# A nanobody against a starfish von Hippel-Lindau-like protein, mutation by mutation

The target is a von Hippel-Lindau disease tumor suppressor-like protein from Asteroidea, the starfish; the sequence may cover only one domain of it.

Target sequence: MCGFKPQTSLSSKTSASVFIPRSAKRVVICFSMVLARLTNSETPFNFAMCGQQLKSAPGHRAKAYASFRNRSPRVVDILWLNWEGERVNYTKNGLKQGYKMDMNTYEGHPWIFRDHCSGDKLVFVAGTDGQSKEVFFPTPAGEERPHATQVNIQLPVYTLLERSLQVLRNLIRDKSDFDKLEIPAELKSQLANPVDTVIW

Starting nanobody: QVQLVESGGGLVRTGGSLRLSCAASGSGSDIHLMKWYRQAPGLQREWIATILNTGWTNYASSVEGRFTGSRENEETVYLYLNNLEPEDTAVYYCEVIIESNFRTYWGQGTQVTVSS

Predicted structure:
């Protein structure tokens, strides 16, 4: 039960028993607006409203060590996001299937992985946690002998749409031929303009 | 201020060898990542080698097997150019990322000329 009204913020399904000081109302409103945008799939997450861009953290940083291994059938770019959020490509020609790259890095320095040729998103699995993720945040080295985190780069489970668009981009030599496809205009637009969104 | 000094270029005969050096100087100038590029007259700049501070290396196919990058110490990286051919004639540049600030710096270039 949410105390005020009358708009969709009623969703407002929130428990009304919680006391909210007047000085905290603006924070609650901002957070509610962010949640409403997250549940509306019309737009991507808009962290700019409450404000974080994926980039390396400034300040004191613990050293971390990683071993990136390409376990995908793709040639992989390994990309560091610097303090401005710019992508720095460490692999230039890419990392071929089965090869690894050892990295000295820092806690709070994010890394992402992309197909060298197509830019298709890749994911990784690290440590004993079986979950795949898009962004690698290094774990600090311990006091004992430093052990590199084993980062296994692999294909995500693409949606059928994502995979279909990838296949079409790979088969059609002349991008002007995208207009000749008998598919909806929205799909032609997505085919010509791949989205590179990072979710973490 | 960090400065890069490239050296080791010069004139050699076909089949000869050179050692290029890229050294960072200044406060906090340990090298994190080094890339070598070259630019022949009238051509675009070409990436040829990457040397990471962990010892990882990667080469363009045009130079693989003939060129070897190695890290001498935390501030200096070498590129050994072997079995040089006239097509290797170019100005060679190093681009580095410095460990202390992760900023990118470029050298001014060193000329390599291979005569037949």
């Amino acid at each position: 039960m949410c105390g005020f009204k009358p708009q969709t913020s009623l969703s407002s399904k929130t428990s009304a028993s919680v006391f909210i000081p007047r000085s905290a109302k603006r924070v609650v409103i901002c957070f509610s607006m962010v949640l409403a945008r997250l549940t509306n799939s019309e737009t991507p997450f808009n962290f700019a409203m409450c404000g974080q861009q994926l980039k390396s953290a400034p300040g004191h940083r613990a050293k971390a060590y990683a071993s990136f291994r390409n376990r995908s059938p793709r040639v992989v770019d390994i990309l560091w996001l610097n303090w401005e959020g710019e992508r720095v490509n460490y692999t230039k020609n890419g990392l071929k299937q089965g090869y690894k790259m050892d990295m000295n890095t820092y806690e709070g320095h994010p890394w992402i992985f992309r197909d060298h040729c197509s830019g298709d998103k890749l994911v990784f699995v690290a440590g004993t946690d079986g979950q795949s993720k898009e962004v690698f945040f290094p774990t600090p080295a311990g006091e004992e002998r430093p052990h590199a985190t084993q980062v296994n780069i692999q294909l995500p489970v693409y949606t059928l749409l994502e995979r279909s668009l990838q296949v079409l981009r790979n088969l059609i030599r002349d991008k002007s031929d995208f207009d000749k496809l008998e598919i909806p205009a929205e799909l032609k637009s997505q085919l010509a303009n791949p989205v590179d969104t990072v979710i973490w | 201020q960090v400065q890069l000094v490239e050296s080791g270029g010069g004139l050699v005969r076909t089949g000869g060898s050179l050692r290029l050096s890229c050294a960072a100087s200044g406060s906090g100038s340990d090298i994190h990542l080094m890339k070598w590029y070259r630019q022949a007259p009238g051509l675009q700049r070409e990436w040829i080698a990457t040397i990471l501070n962990t010892g990882w290396t990667n080469y363009a196919s045009s130079v693989e097997g003939r060129f070897t990058g190695s890290r001498e110490n935390e501030e200096t990286v070498y590129l050994y150019l072997n079995n040089l051919e006239p097509e290797d004639t170019a100005v060679y540049y190093c681009e580095v990322i410095i460990e202390s600030n992760f900023r990118t710096y470029w050298g001014q270039g060193t000329q390599v000329t291979v005569s037949s």

Every structure and every outcome here is computed, and no laboratory measurement of binding stands behind any of them. Numbering simply runs along each chain as shown.

## Round 1: His32Asn

Q: What happens when His32, in the binder's CDR1, becomes the smaller Asn?

A: His32Asn is predicted to bind far worse, so the starting design remains the incumbent. His32 hydrogen-bonds to the target's Tyr90 and lies against its ring. With Asn32 the model settles on no reliable placement, so no new contacts can be read. Asn is still polar but has no ring, and losing that aromatic surface beside Tyr90 probably hurts.

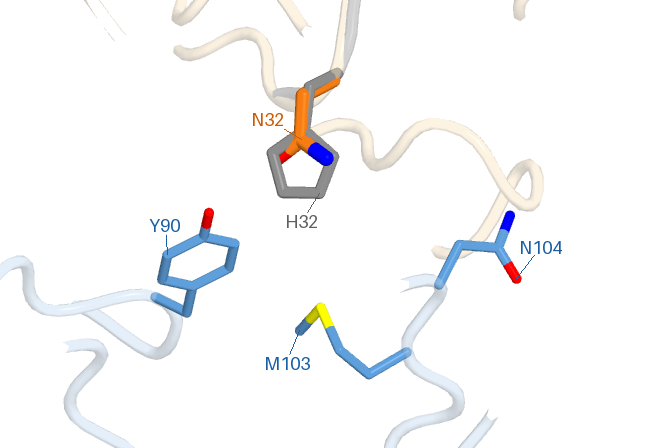
His32Asn laid onto the earlier design's pose, with the old side chain in gray, the new one in orange and target residues Tyr90, Met103 and Asn104 in blue. Throughout, dashed lines are the polar contacts of just the one model drawn; the discussion ignores those that don't recur across predictions.

## Round 2: Thr50Glu

Q: Thr50 sits in CDR2. How does the design respond to a longer, negatively charged Glu there?

A: It ranks far lower than the incumbent, which stays in place. Thr50 only grazes the target's Tyr90 and Lys92. Glu could in principle attract Lys92, yet the complex is no longer modelled with confidence. A likely reason is that this spot favors a small side chain over a longer one.

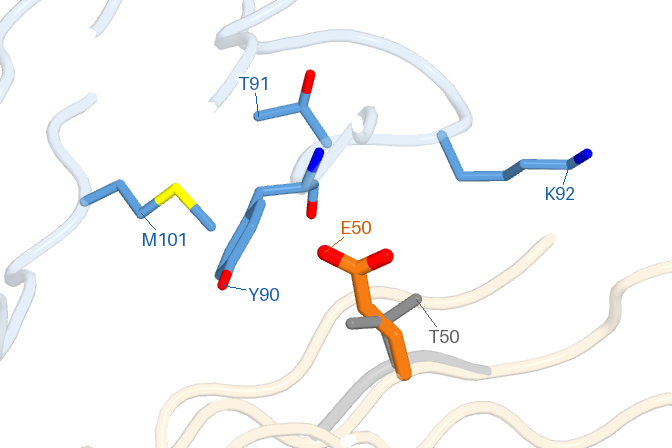
Thr50Glu laid onto the earlier design's pose, near target residues Tyr90, Thr91, Lys92 and Met101.

## Round 3: Leu33Phe

Q: Can the CDR1 residue Leu33 be exchanged for the bulkier, aromatic Phe?

A: This mutation underperforms the incumbent in silico, by a plain margin, and is not carried forward. Leu33 rests against the target's Tyr90. Once Phe33 replaces it, the predicted arrangement becomes too uncertain to interpret. Phe is also hydrophobic, so greasiness alone is not enough; its different size and shape may be what fits poorly.

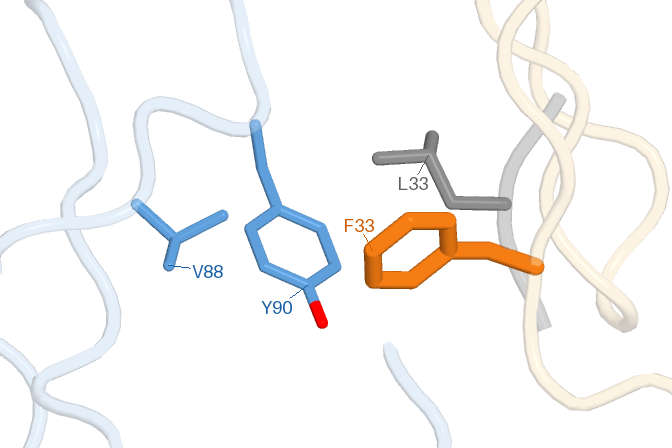
Leu33Phe beside target residues Val88 and Tyr90.

## Round 4: Asn101Val

Q: What if Asn101, in CDR3, gives up its polar side chain for the hydrophobic Val?

A: The variant is predicted to bind far worse, and the incumbent is unchanged. Asn101 makes only marginal contact with the target's Trp83, and the Val101 model offers no trustworthy interface to compare. So slight a contact does not explain so large a drop. The loss of a polar group may matter to the loop itself, but the contacts cannot show this.

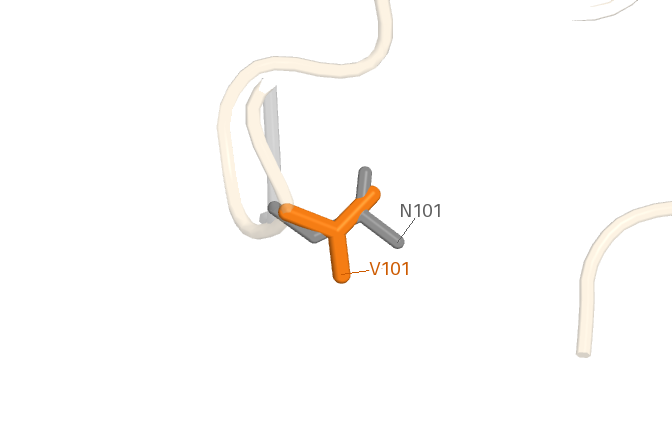
Asn101Val laid onto the earlier design's pose; no target residue is close enough to be drawn.

## Round 5: Phe102Val

Q: Next along CDR3 is Phe102. What does trimming it to Val do?

A: Phe102Val ranks far lower, leaving the incumbent as it was. Phe102 packs against three aromatic residues of the target: Trp80, Trp83 and Tyr106. The model finds no dependable pose for Val102. Val is hydrophobic but smaller and without a ring, so it probably cannot fill the same aromatic site.

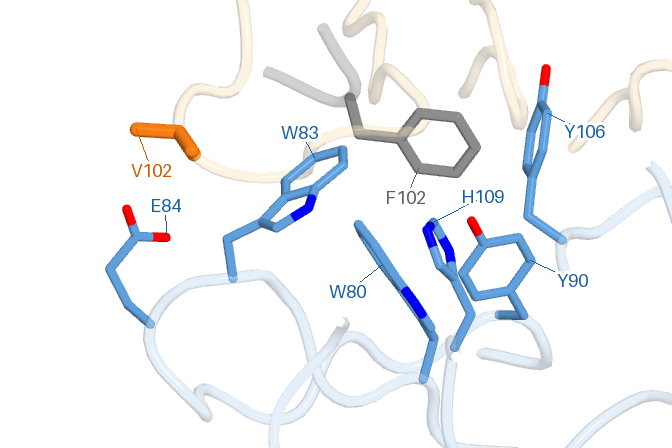
Phe102Val laid onto the earlier design's pose, with target residues Trp80, Trp83, Glu84, Tyr90, Tyr106 and His109.

## Round 6: Thr54Lys

Q: How does CDR2 fare when Thr54 becomes Lys, long and positively charged?

A: Far worse than the incumbent, by prediction, and the mutation is dropped. The side chain of Thr54 hydrogen-bonds to the backbone of the target's Asp102 and touches Asp102, Met103 and Asn104. Lys54 could be drawn to the acidic Asp102, yet the predicted complex loses its definition. The added length probably suits this close contact badly.

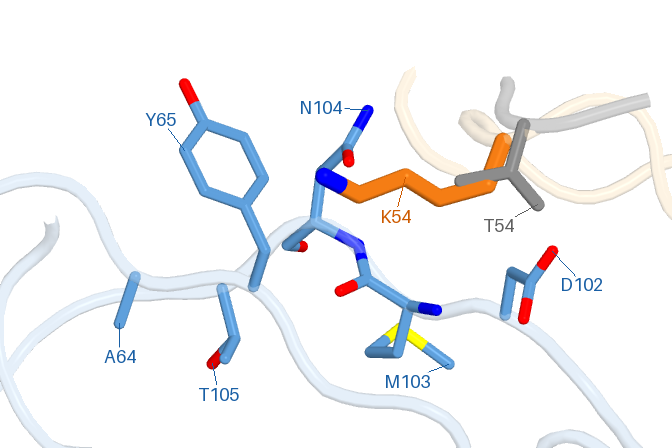
Thr54Lys laid onto the earlier design's pose, near target residues Ala64, Tyr65, Asp102, Met103, Asn104 and Thr105.

## Round 7: Thr50Tyr

Q: Back at Thr50, is a large aromatic Tyr any different from the charged Glu?

A: No: Thr50Tyr also underperforms by a wide margin in silico, and the incumbent holds. Thr50 has only its light touch on the target's Tyr90 and Lys92 to lose. With Tyr50, as with Glu50, no binding arrangement is predicted with confidence. Both replacements are larger than Thr, which fits the idea of limited room here.

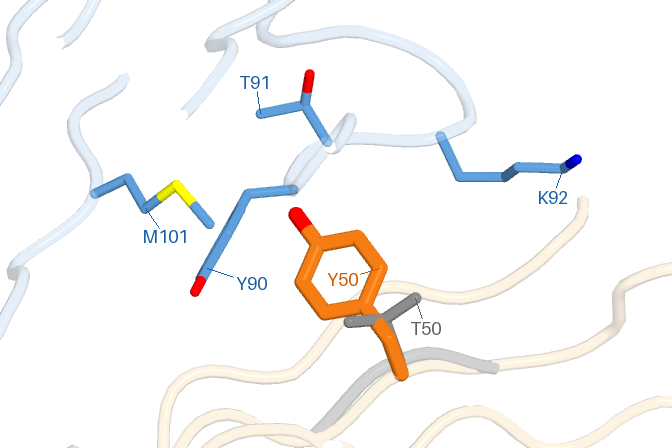
Thr50Tyr laid onto the earlier design's pose, near target residues Tyr90, Thr91, Lys92 and Met101.

## Round 8: Trp56Phe

Q: Trp56 is a large CDR2 aromatic. What follows from replacing it with the smaller Phe?

A: The mutation is predicted to bind better, so the design carrying Phe56 becomes the incumbent. Trp56 packs on the target's Thr91, Leu95 and Met101 and hydrogen-bonds to the backbone of Lys100. Phe56 keeps only the packing on Leu95 and Met101. Fewer contacts do not explain a gain; they show only that an aromatic ring is retained against a hydrophobic patch.

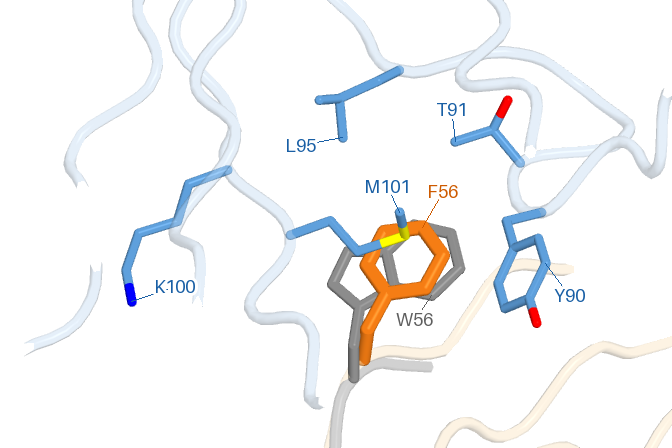
Trp56Phe beside target residues Tyr90, Thr91, Leu95, Lys100 and Met101.

## Round 9: Phe102Val

Q: Does Phe102Val behave differently now that Phe56 is in the background?

A: It still ranks far lower than the incumbent, which keeps Phe102. That residue again packs on the target's Trp80, Trp83 and Tyr106, and the Val102 version again yields no pose worth reading. The repeat supports the same inference: a small side chain without a ring is a poor substitute among these aromatics.

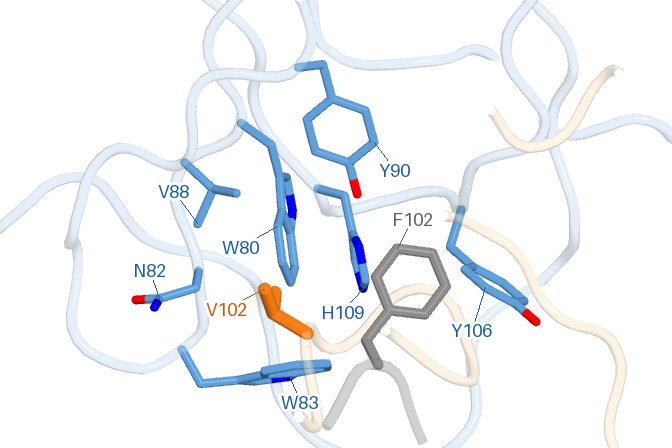
Phe102Val laid onto the earlier design's pose, with target residues Trp80, Asn82, Trp83, Val88, Tyr90, Tyr106 and His109.

## Round 10: Phe56Trp with Tyr59Val

Q: Two CDR2 mutations arrive together: Phe56 returns to Trp, and Tyr59 becomes Val. What does the pair do?

A: The pair outperforms the incumbent in silico, and both mutations are carried forward. Trp56 packs on the target's Thr91 and Met101 and regains the hydrogen bond to the backbone of Lys100, while Phe56's contact with Leu95 drops out. Residue 59 bonds to Asn93 through its own backbone, before and after, so that link survives the swap.

Elsewhere, Asn53 gains a hydrogen bond to Asn104, Thr54 packs on Asn104 and Glu99 on Tyr106, while Leu52 loses Met103 and Phe102 loses Tyr106. The regained Trp bond may help, but the two mutations' shares cannot be separated.

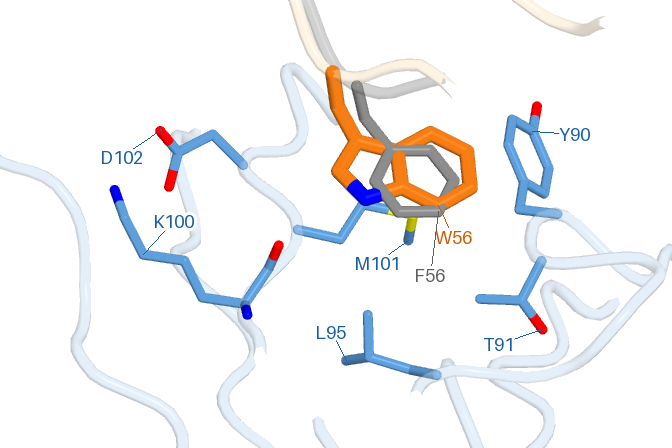
Phe56Trp beside target residues Tyr90, Thr91, Leu95, Lys100, Met101 and Asp102.

## Round 11: Thr54Val

Q: Val is close to Thr in size but lacks the hydroxyl. Can it stand in at position 54?

A: Thr54Val is predicted to bind far worse, and the incumbent stays. Thr54 bonds through its side chain to the backbone of the target's Asp102 and packs on Asp102, Met103 and Asn104. Val54 leaves the model without a settled interface. Val cannot make that side-chain hydrogen bond, a probable reason for the drop.

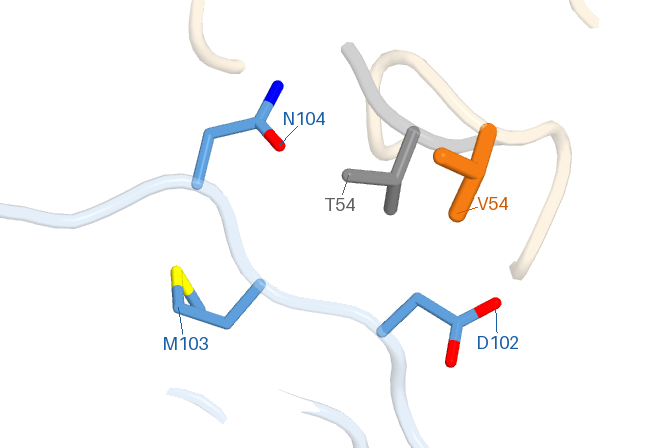
Thr54Val laid onto the earlier design's pose, near target residues Asp102, Met103 and Asn104.

## Round 12: Leu33Val with Phe102Tyr

Q: What if Leu33 is shortened to Val while Phe102 gains a hydroxyl as Tyr?

A: Together they rank far lower, and neither is kept. In the incumbent, Leu33 only brushes the target's Tyr90, whereas Phe102 packs on Trp80 and Trp83. The double variant gives no clear picture of either replacement. Tyr102 keeps a ring but adds a polar group, and Val33 is smaller than Leu; either change could contribute, and this round cannot tell which.

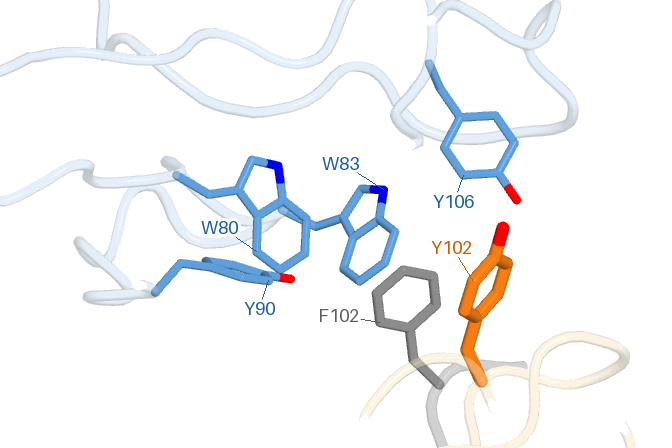
Phe102Tyr laid onto the earlier design's pose, near target residues Trp80, Trp83, Tyr90 and Tyr106.

## Round 13: Asn53Tyr

Q: Asn53 is a compact polar residue in CDR2. What does a bulky Tyr bring there?

A: Asn53Tyr underperforms the incumbent by a large margin in silico and is set aside. Asn53 hydrogen-bonds to the target's Asn104. Tyr53 finds other partners, bonding to the backbone of Asn89 and packing on Thr91 and Lys92, but the whole binder sits differently. Its bulk probably does not fit the earlier placement, and the new contacts do not make up for the change.

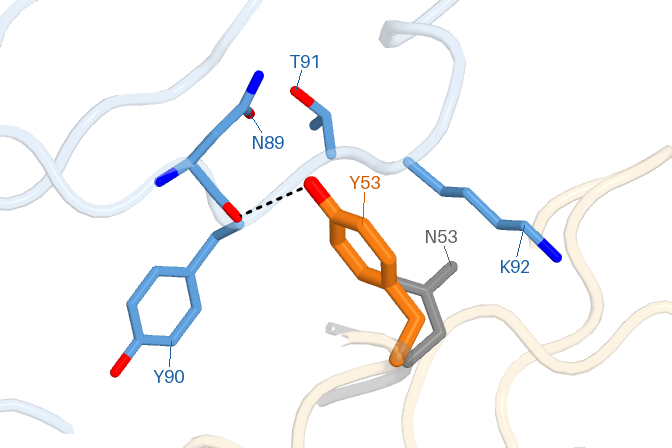
Asn53Tyr with the old binder laid onto the new pose, near target residues Asn89, Tyr90, Thr91 and Lys92.

## Round 14: Leu33Ile

Q: Ile has the same number of carbons as Leu, only branched differently. Is it interchangeable at position 33?

A: Not by this prediction: Leu33Ile ranks far lower, and Leu33 remains in the incumbent. Leu33 has just a faint contact with the target's Tyr90, and no firm pose emerges for Ile33. Size and hydrophobicity hardly change, so side-chain shape is the likelier issue, though the contacts do not prove it.

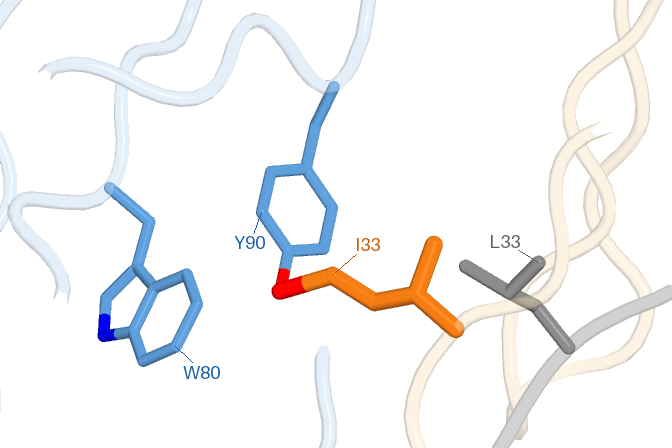
Leu33Ile beside target residues Trp80 and Tyr90.

## Round 15: Lys35Arg

Q: Lys35 lies in CDR1. What does exchanging one positive charge for another, Arg, achieve?

A: Lys35Arg is predicted to bind better and joins the incumbent. Lys35 has no lasting target contact in the preceding model; Arg35 packs on the target's Lys92, and Leu52 regains its packing on Met103. Two positive charges now sit close together, which is normally unfavorable. The extra packing may outweigh that, but the contacts leave the gain only partly explained.

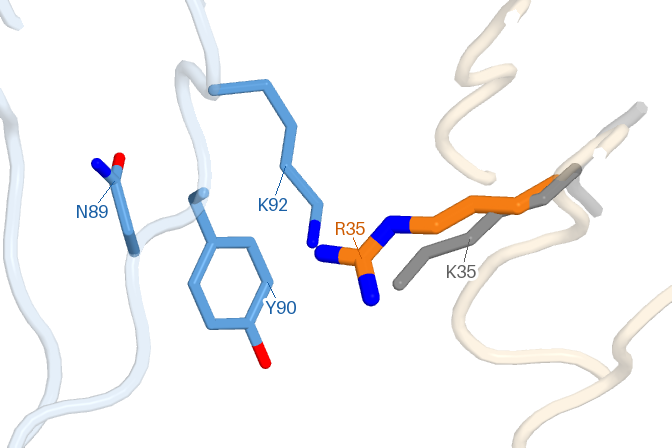
Lys35Arg beside target residues Asn89, Tyr90 and Lys92.

## Round 16: Thr54Tyr

Q: Tyr carries a hydroxyl, as Thr does, on a much larger side chain. Does it suit position 54?

A: It does not in this prediction: Thr54Tyr ranks far lower, and the incumbent keeps Thr54. The Thr side chain holds the backbone of the target's Asp102 and packs on Asp102, Met103 and Asn104; Tyr54 produces no interface the model can commit to. A hydroxyl alone seems insufficient, and the extra bulk is the probable obstacle.

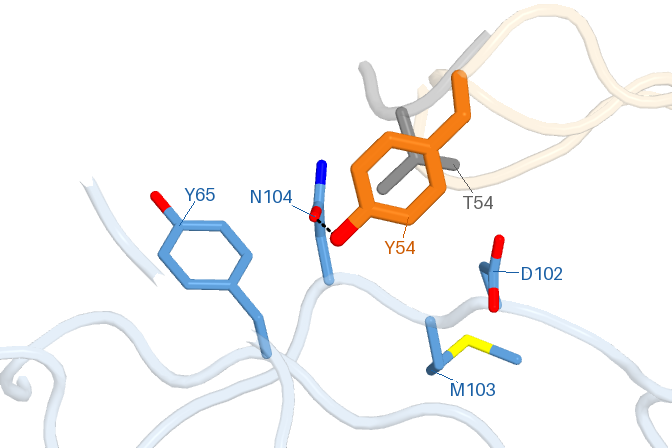
Thr54Tyr beside target residues Tyr65, Asp102, Met103 and Asn104.

## The final design

The incumbent after Lys35Arg is the overall best. It differs from the start by Lys35Arg and Tyr59Val, since position 56 is Trp again, and it is predicted to bind far better than the starting design.

Final nanobody: QVQLVESGGGLVRTGGSLRLSCAASGSGSDIHLMRWYRQAPGLQREWIATILNTGWTNVASSVEGRFTGSRENEETVYLYLNNLEPEDTAVYYCEVIIESNFRTYWGQGTQVTVSS

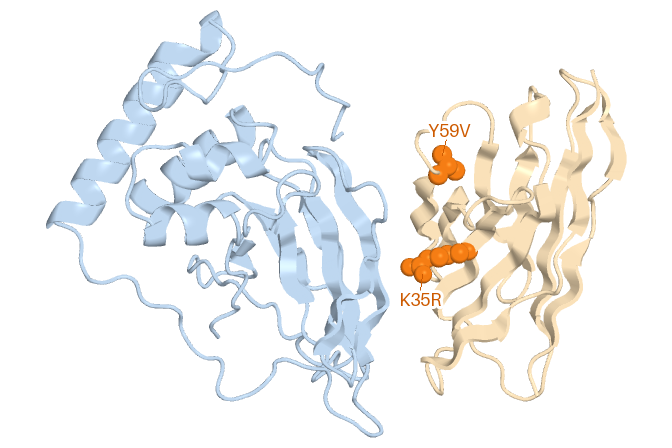
The whole final complex, target in pale blue and binder in pale orange, with side chains that differ from the start shown as orange spheres.

## What this target wants from a binder

The predictions favor a CDR3 aromatic at position 102, set among the target's Trp80, Trp83 and Tyr106. Phe serves there and Val fails twice; Tyr remains unresolved because it was tried only alongside Leu33Val. In CDR1, His32 suits Tyr90 better than Asn does, and Leu33 is preferred to Phe or Ile, with Val tested only in company.

In CDR2, position 54 calls for a side chain both small and able to hydrogen-bond to the backbone of Asp102: Lys, Val and Tyr all fall far behind Thr. Position 50 favors Thr over the larger Glu and Tyr, and position 53 favors compact, polar Asn over Tyr. An aromatic at 56 works against the Met101 patch as either Trp or Phe, with no clean verdict between them. Val59 belongs to a successful pair, but its own share is unknown.

Arg35 is favored over Lys despite its closeness to Lys92, so like charge is a caution here rather than a veto. Asn101 is best left alone even though its contact is slight. Above all, the predictions advise against adding bulk at positions 50, 53 and 54, or removing the ring at 102.